# An antibody Fv at the loops and helix of a DUF7878 domain

The starting design is an antibody Fv set against a DUF7878 domain-containing protein from a Chloroflexota bacterium. Every structure and outcome here comes from computation, not measurement. Numbering runs sequentially along each chain.

Target: MISIDFRDARIDGRRPTERHEVLLRIVARLVVTDDGTELFAESEFPIVELAQHLWRWLRVGAVNNSGFTYKSMESEQEDLLWFARESDGWSIGSADRKIAAGVRLEEIRTASERFVDRVSVEIPGSLGVPVRDVIVGS

Starting design: VH: EVKLVESGGGLVKPGGSLKLSCAASGFTLENKYMSWVRQTADKRLEWVASIKAYDGTEYSGSVKGRFTISRDIARNILYLQMSSLRSEDTAMYYCARFIIRLNALLYWGQGTLVTVSA VL: DVVVTQTPLSLPVSLGDQASISCRSSQSNTDFGYTLYIEWYLQKPGQSPKLLIYKDSNRFSGVPDRFSGSGSGTDFTLKISRVEAEDLGVYYCFQSGDESDTFGGGTKLEIK

Co-folded model of the target and the binder:
Amino acid sequence: MISIDFRDARIDGRRPTERHEVLLRIVARLVVTDDGTELFAESEFPIVELAQHLWRWLRVGAVNNSGFTYKSMESEQEDLLWFARESDGWSIGSADRKIAAGVRLEEIRTASERFVDRVSVEIPGSLGVPVRDVIVGS
Amino acid sequence: EVKLVESGGGLVKPGGSLKLSCAASGFTLENKYMSWVRQTADKRLEWVASIKAYDGTEYSGSVKGRFTISRDIARNILYLQMSSLRSEDTAMYYCARFIIRLNALLYWGQGTLVTVSA
Amino acid sequence: DVVVTQTPLSLPVSLGDQASISCRSSQSNTDFGYTLYIEWYLQKPGQSPKLLIYKDSNRFSGVPDRFSGSGSGTDFTLKISRVEAEDLGVYYCFQSGDESDTFGGGTKLEIK
């Protein structure tokens, strides 16, 4: 089963006081696993911005079987994480690297929901930074 | 291929006003963290002002109340409106883009010279 | 306001020498709850500043490995293990603080 997790969340640089800083200064080691086997890891990943993009995709894109792409508001050149429908299931990737293939959409949806919930609960508790309005805000 | 080009510098008397422009290409200014930095003749660098992704602004104490940073998203131009200019404002003015994940000013223009002299 | 003090102001060297530049911040990067970093820039004559080191010790893309950054707390150092002619210019440290961004006073690296 696919899991999207993070470890060692921290504030990168000065304490965020504005929305874009909350999106970008909260970083962690992003980890994608399949049944505990690490398929992908990326340090200093902007997990709050990812959570915002996943939350929006879960509400519309996932319901419509549409792909997901996450590009940081800071860099519009690379897909830092993407989900794509293919002939034999779904793929997960980052930039030009395919992380997993033949994955069921339900697994990706469940992993994404758990990631968003975990960021929403753990970041305020561990770092003292409110993130809910940033993640779900319009 | 990111490029920043400043313009609008020149000679101005103390108490005068000047508006600097920075034309951006290779990216859109919308939701970007942009700064003005100036360099005096003695080569010291001084941060002047920043505009953040959602238009929050910060100013150095030396220019607060006299300078205004703004941008025109449709034209992709960053501005610095300078008022009540002083001789101490004489400098080369650079436009630069701050990249939060690097914690650094990565892209810089070539500068535009402002001279404040009686 | 954060003050960043850079020493020396002038550093004459022979090609091939090791060079060392110090930067001291009035605000510690070990303050609880967040991390403050030092960045390093090189400005060559007639050019804009260019990023060398970000977040204390990370070389930016294309920067030779003879450049290294280190330090913690309030004291930071940029080292050049073997100075080459292309390394000459003015070096600046930089800190993005809570209310302001601050540059050090600069260090001119020049030939004896």

The light chain follows the target loop from Arg10 to Arg15, with light-chain Tyr34 and Tyr37 lying against it and Lys55 forming salt bridges to target Asp12 and Glu44. In the heavy chain, CDR-H2 gathers around target His20, and Glu58 pairs with target Arg14. CDR-H3 reaches the target's helical Leu24 and Arg25 and its loop residues Pro46 and Glu74.

This design is the first template. Each trial is built on the current template and compared with it, and only an improvement replaces it.

## The heavy-chain loops at the target helix

Trial 1 combines heavy-chain K52R + A53F with light-chain D98L. Think of it as a predicted downgrade to binding. Lys52 and Ala53 originally touch target His20, while the Asp98 backbone hydrogen-bonds to target Arg14. The variant cannot be placed reliably, so crowding by the larger phenylalanine is only a possibility.

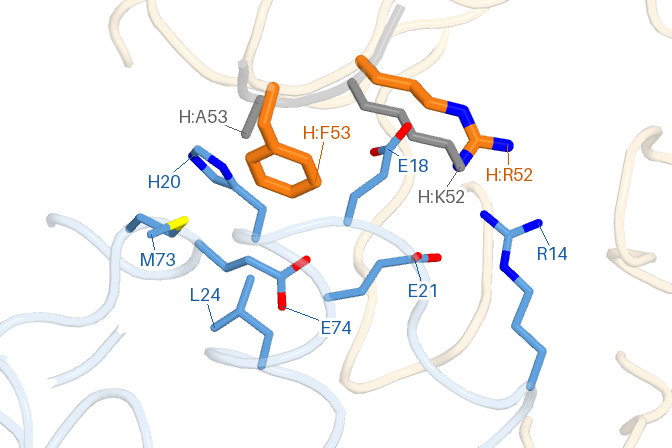
Heavy-chain K52R + A53F near target Arg14, His20 and Glu21, with old side chains gray, new ones orange and target residues blue. Throughout, dashed lines are the polar contacts of just the one model drawn; only those that persist from model to model count as bonds in the text.

Trial 2 makes heavy-chain A53S + I100L, and the expected hold on the target is much looser. In the template, Ala53 meets target His20, and Ile100 rests against target Leu24, Arg25 and Glu74. Both swaps look mild, yet no dependable pose emerges to show which matters.

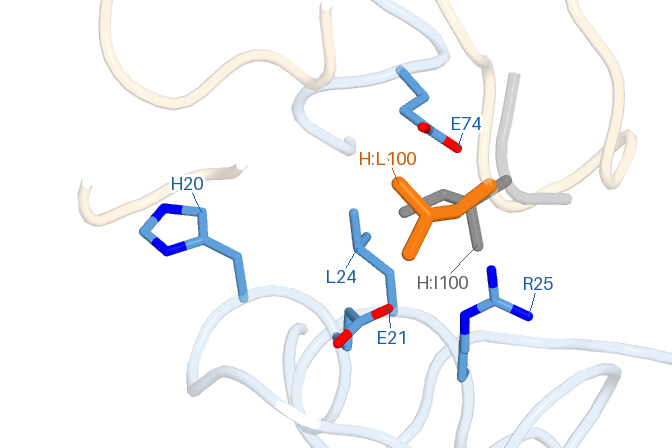
Heavy-chain I100L among target Leu24, Arg25 and Glu74.

In trial 3, after heavy-chain I100T + light-chain K55Y, predicted binding deteriorates sharply. Threonine offers target Leu24 less nonpolar surface, and tyrosine cannot reproduce the salt bridges to target Asp12 and Glu44. Either could contribute, but the variant's position is uncertain.

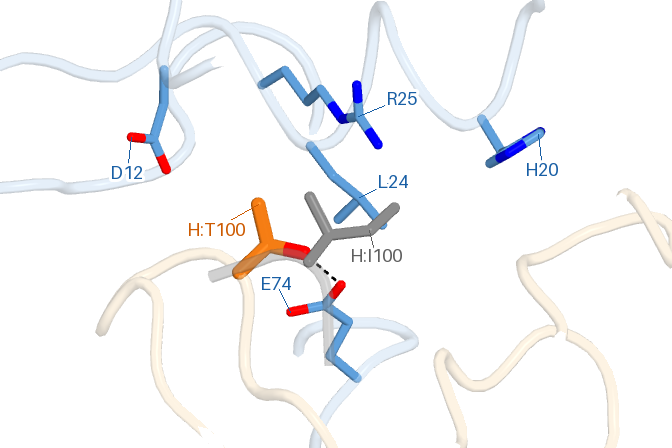
Heavy-chain I100T near target Leu24, Arg25 and Glu74.

Trial 4, heavy-chain K52E + I99H, renders the binder far less potent in the prediction. Lys52 sits near the like charge of target Arg14, and Ile99 only grazes target Glu74. An acid at 52 might suit the arginine but repel nearby target Glu18 and Glu21; no trustworthy pose settles this.

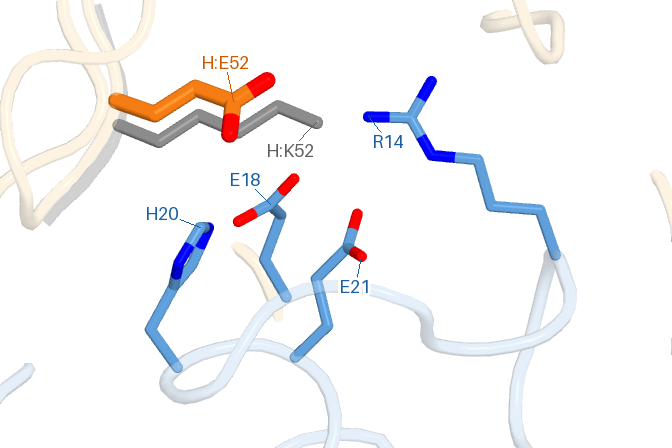
Heavy-chain K52E amid target Arg14, Glu18, His20 and Glu21.

## The light chain along the Arg10 to Arg15 loop

For trial 5, light-chain F32L + D98Q, the model expects binding to rise. Phe32 has no lasting contact, and leucine merely brushes target Arg15. Where Asp98 bonds to target Arg14 through its backbone, the longer glutamine lies along target Arg15 and hydrogen-bonds to that residue's backbone. This is a plausible source of the gain, though neither swap is tested alone. Both enter the template.

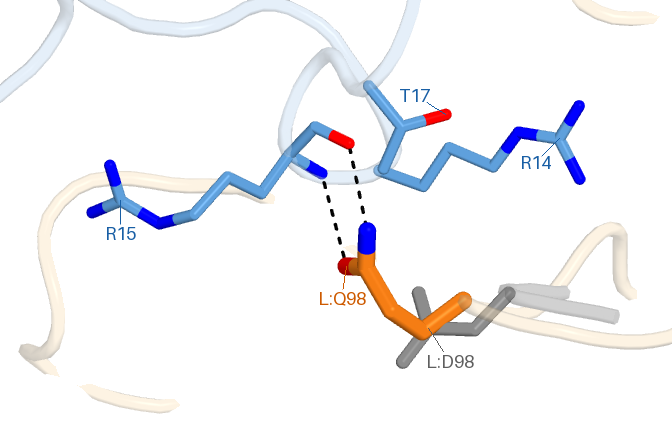
Light-chain D98Q beside target Arg14, Arg15 and Thr17.

Trial 6 introduces light-chain L32R + Y34I + L36S, a downgrade to modelled binding. Tyr34 spans target Ile11, Arg14 and Arg15, whereas isoleucine reaches only Ile11. Arg32 skims target Arg15 and Ser126, and position 36 stays out of contact. Losing the broad aromatic ring may outweigh the hydrogen bonds gained elsewhere.

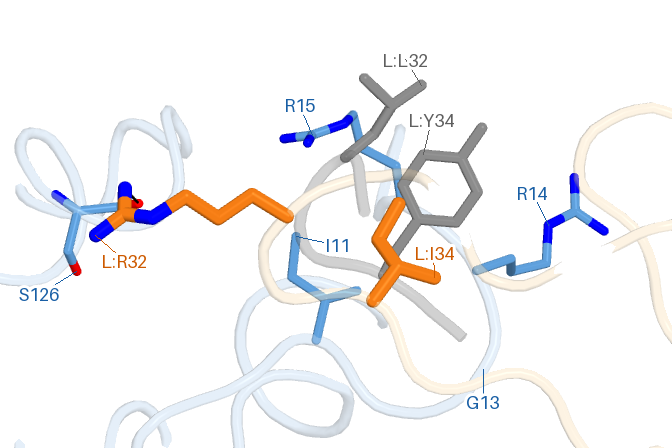
Light-chain Y34I + L32R near target Ile11, Arg14, Arg15 and Ser126.

## The Arg15 to His20 stretch and the CDR-H3 contacts

Trial 7 makes heavy-chain K52L + Y54D, and the predicted hold is tighter. Leucine gives up a salt bridge to target Glu21 but removes the positive charge near target Arg14, keeping contact with target Glu18. Position 54 shifts from target Arg19 and His20 to Glu18, despite their shared negative charge, and heavy-chain Asn31 now meets His20. These mixed changes do not clearly explain the gain. The pair carries forward.

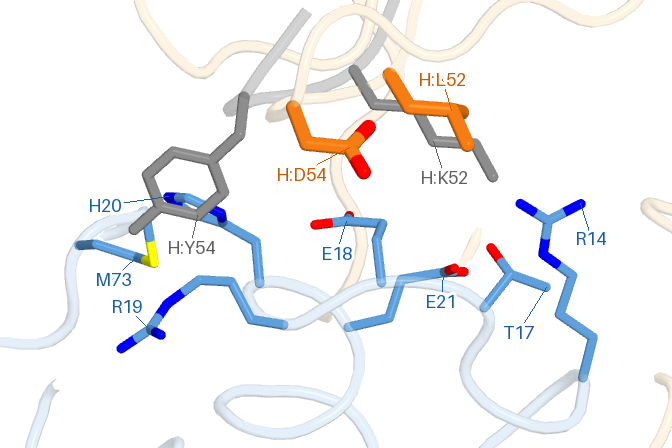
Heavy-chain K52L + Y54D around target Arg14, Glu18, Arg19, His20 and Glu21.

In trial 8, after light-chain L32W + Q98E, computed binding deteriorates. Tryptophan finds target Ile11 and Pro124, and glutamate forms a salt bridge with target Arg15. However, the hydrogen bonds from Gln98 to target Arg14 and the Arg15 backbone disappear. Glutamine's amide can donate a hydrogen bond where a carboxylate cannot, which may matter more here than charge pairing.

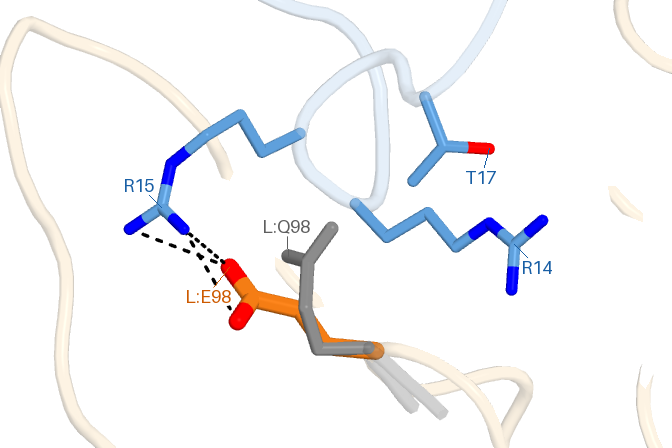
Light-chain Q98E beside target Arg14, Arg15 and Thr17.

Trial 9, heavy-chain N31K + I100L, leaves a binder predicted to be less potent. Lys31 still touches target His20, and Leu100 keeps isoleucine's partners. Despite gains elsewhere, neighbouring heavy-chain Arg101 loses target Pro46, hinting that the differently branched leucine may disturb CDR-H3. The lysine could also be responsible.

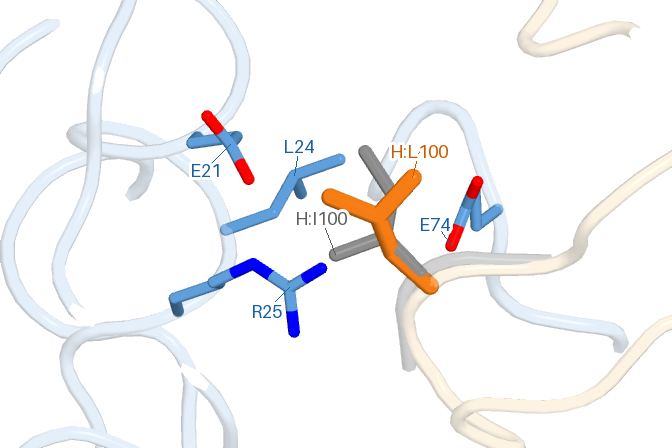
Heavy-chain I100L among target Glu21, Leu24, Arg25 and Glu74.

For trial 10, heavy-chain D54T + light-chain G33A, the model expects binding to stay about level. Threonine replaces the like-charge pairing with hydrogen bonds to target Glu18, and alanine, like glycine, only brushes target Ile11 and Arg15. The friendlier chemistry brings no clear net benefit, so the template stands.

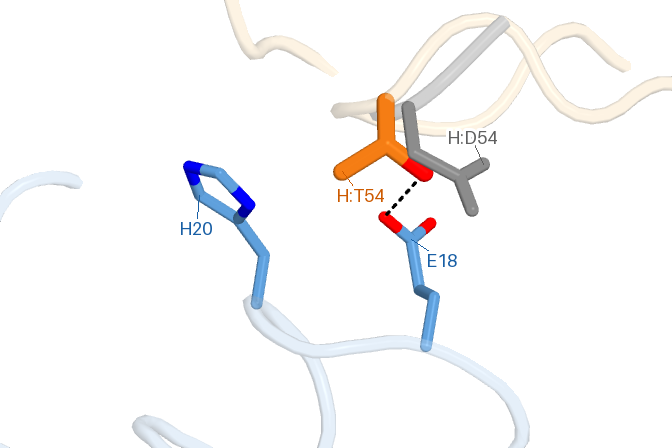
Heavy-chain D54T near target Glu18 and His20.

Trial 11 joins heavy-chain R101S with light-chain K55N + Q98R. Think of it as a large predicted downgrade. Serine lacks the reach of Arg101 toward target Leu24, Pro46 and the Glu44 backbone. Asparagine forfeits the Lys55 salt bridges, and Arg98 would bring positive charge toward target Arg14 and Arg15. All are plausible costs, but the variant has no reliable placement.

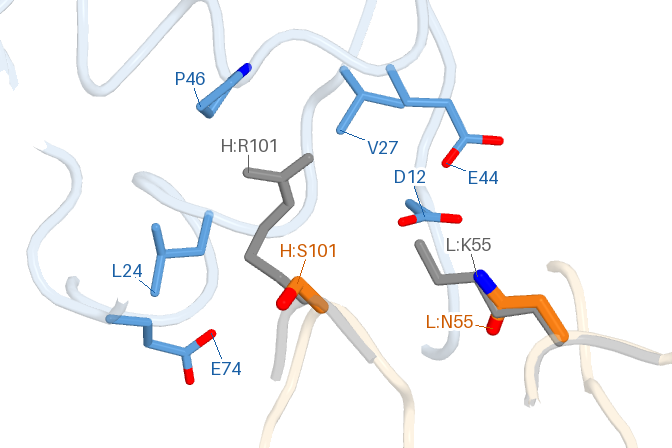
Heavy-chain R101S + light-chain K55N, overlaid on the template's pose, near target Asp12, Leu24, Glu44 and Pro46.

## The start of the helix and the Glu74 loop

Trial 12 makes heavy-chain Y33P + L52K + D54E, and the modelled hold is tighter. Proline drops tyrosine's faint contact with target Arg14. The restored Lys52 hydrogen-bonds to target Thr17, so lysine itself is evidently acceptable here. Glu54 remains near target Glu18 but also hydrogen-bonds to target His20 and the backbone of Arg19 and His20. Its extra length probably lets it reach the start of the helix, where exposed backbone amides welcome a carboxylate. Credit cannot be divided, and all three swaps join the template.

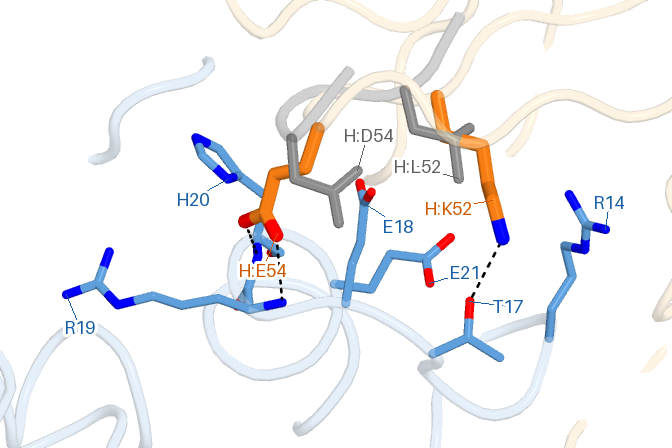
Heavy-chain D54E + L52K around target Thr17, Glu18, Arg19 and His20.

In trial 13, after heavy-chain F98Y + I99R, predicted binding deteriorates. Both original residues touch the target only lightly. Tyrosine adds a hydrogen bond to target Arg25, while arginine gains a salt bridge and hydrogen bond with target Glu74. These contacts do not explain the decline.

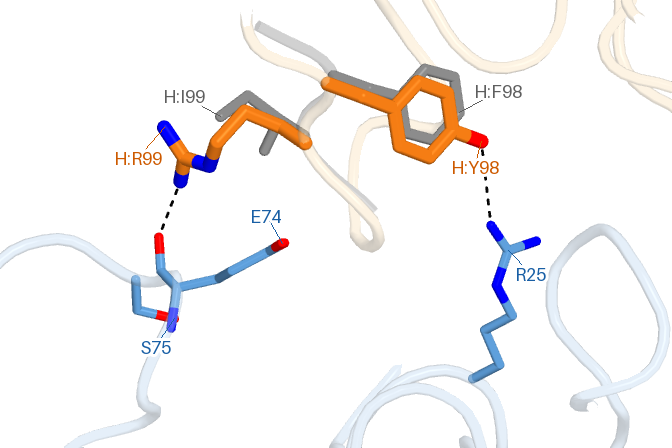
Heavy-chain I99R + F98Y near target Arg25, Glu74 and Ser75.

Trial 14, heavy-chain E54D + E58Y with light-chain Q98D, renders the binder far less potent by prediction. The shorter Asp54 loses target Arg19 and His20 while staying beside the like charge of Glu18. Tyr58 abandons the salt bridge to target Arg14. Asp98 forms its own with that arginine but loses target Arg15. Contacts also vanish elsewhere, so the damage is probably shared.

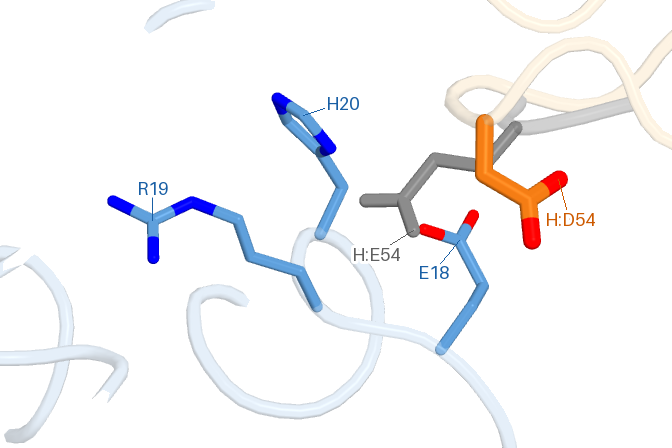
Heavy-chain E54D near target Glu18, Arg19 and His20.

## What the target wants from a binder

The overall best is the trial 12 design, with a confidently modelled interface and far better predicted binding than the start. It differs by heavy-chain Y33P + Y54E and light-chain F32L + D98Q.

Final design: VH: EVKLVESGGGLVKPGGSLKLSCAASGFTLENKPMSWVRQTADKRLEWVASIKAEDGTEYSGSVKGRFTISRDIARNILYLQMSSLRSEDTAMYYCARFIIRLNALLYWGQGTLVTVSA VL: DVVVTQTPLSLPVSLGDQASISCRSSQSNTDLGYTLYIEWYLQKPGQSPKLLIYKDSNRFSGVPDRFSGSGSGTDFTLKISRVEAEDLGVYYCFQSGQESDTFGGGTKLEIK

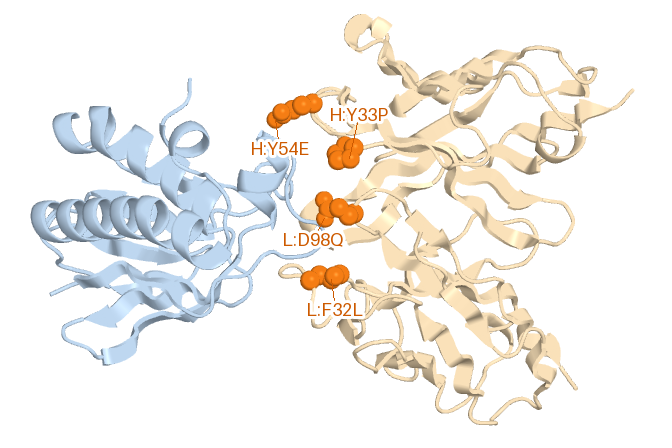
The final complex, with the target pale blue, the binder pale orange and side chains that differ from the start as orange spheres.

Because swaps come in groups, preferences at single positions remain inferences. Along the target's Arg10 to Arg15 loop, the predictions favor aromatic light-chain Tyr34 and Tyr37, a neutral hydrogen-bonding glutamine at light-chain 98, and acidic heavy-chain Glu58 facing Arg14. Positively charged light-chain Lys55 suits target Asp12 and Glu44.

At the start of the target helix, they favor the reach of glutamate at heavy-chain 54, with small Ala53 and with Lys52 bonding to target Thr17. Around target Leu24, Arg25, Pro46 and Glu74, they favor keeping branched, nonpolar heavy-chain Ile100, long Arg101 and polar Asn103.

The predictions discourage shortening these well-placed side chains, removing the charge at light-chain 55, or adding charge at light-chain 98 or heavy-chain 99 simply because an opposite charge lies nearby. On this surface, the favored designs tend to fit closely against the target and hydrogen-bond to its exposed backbone.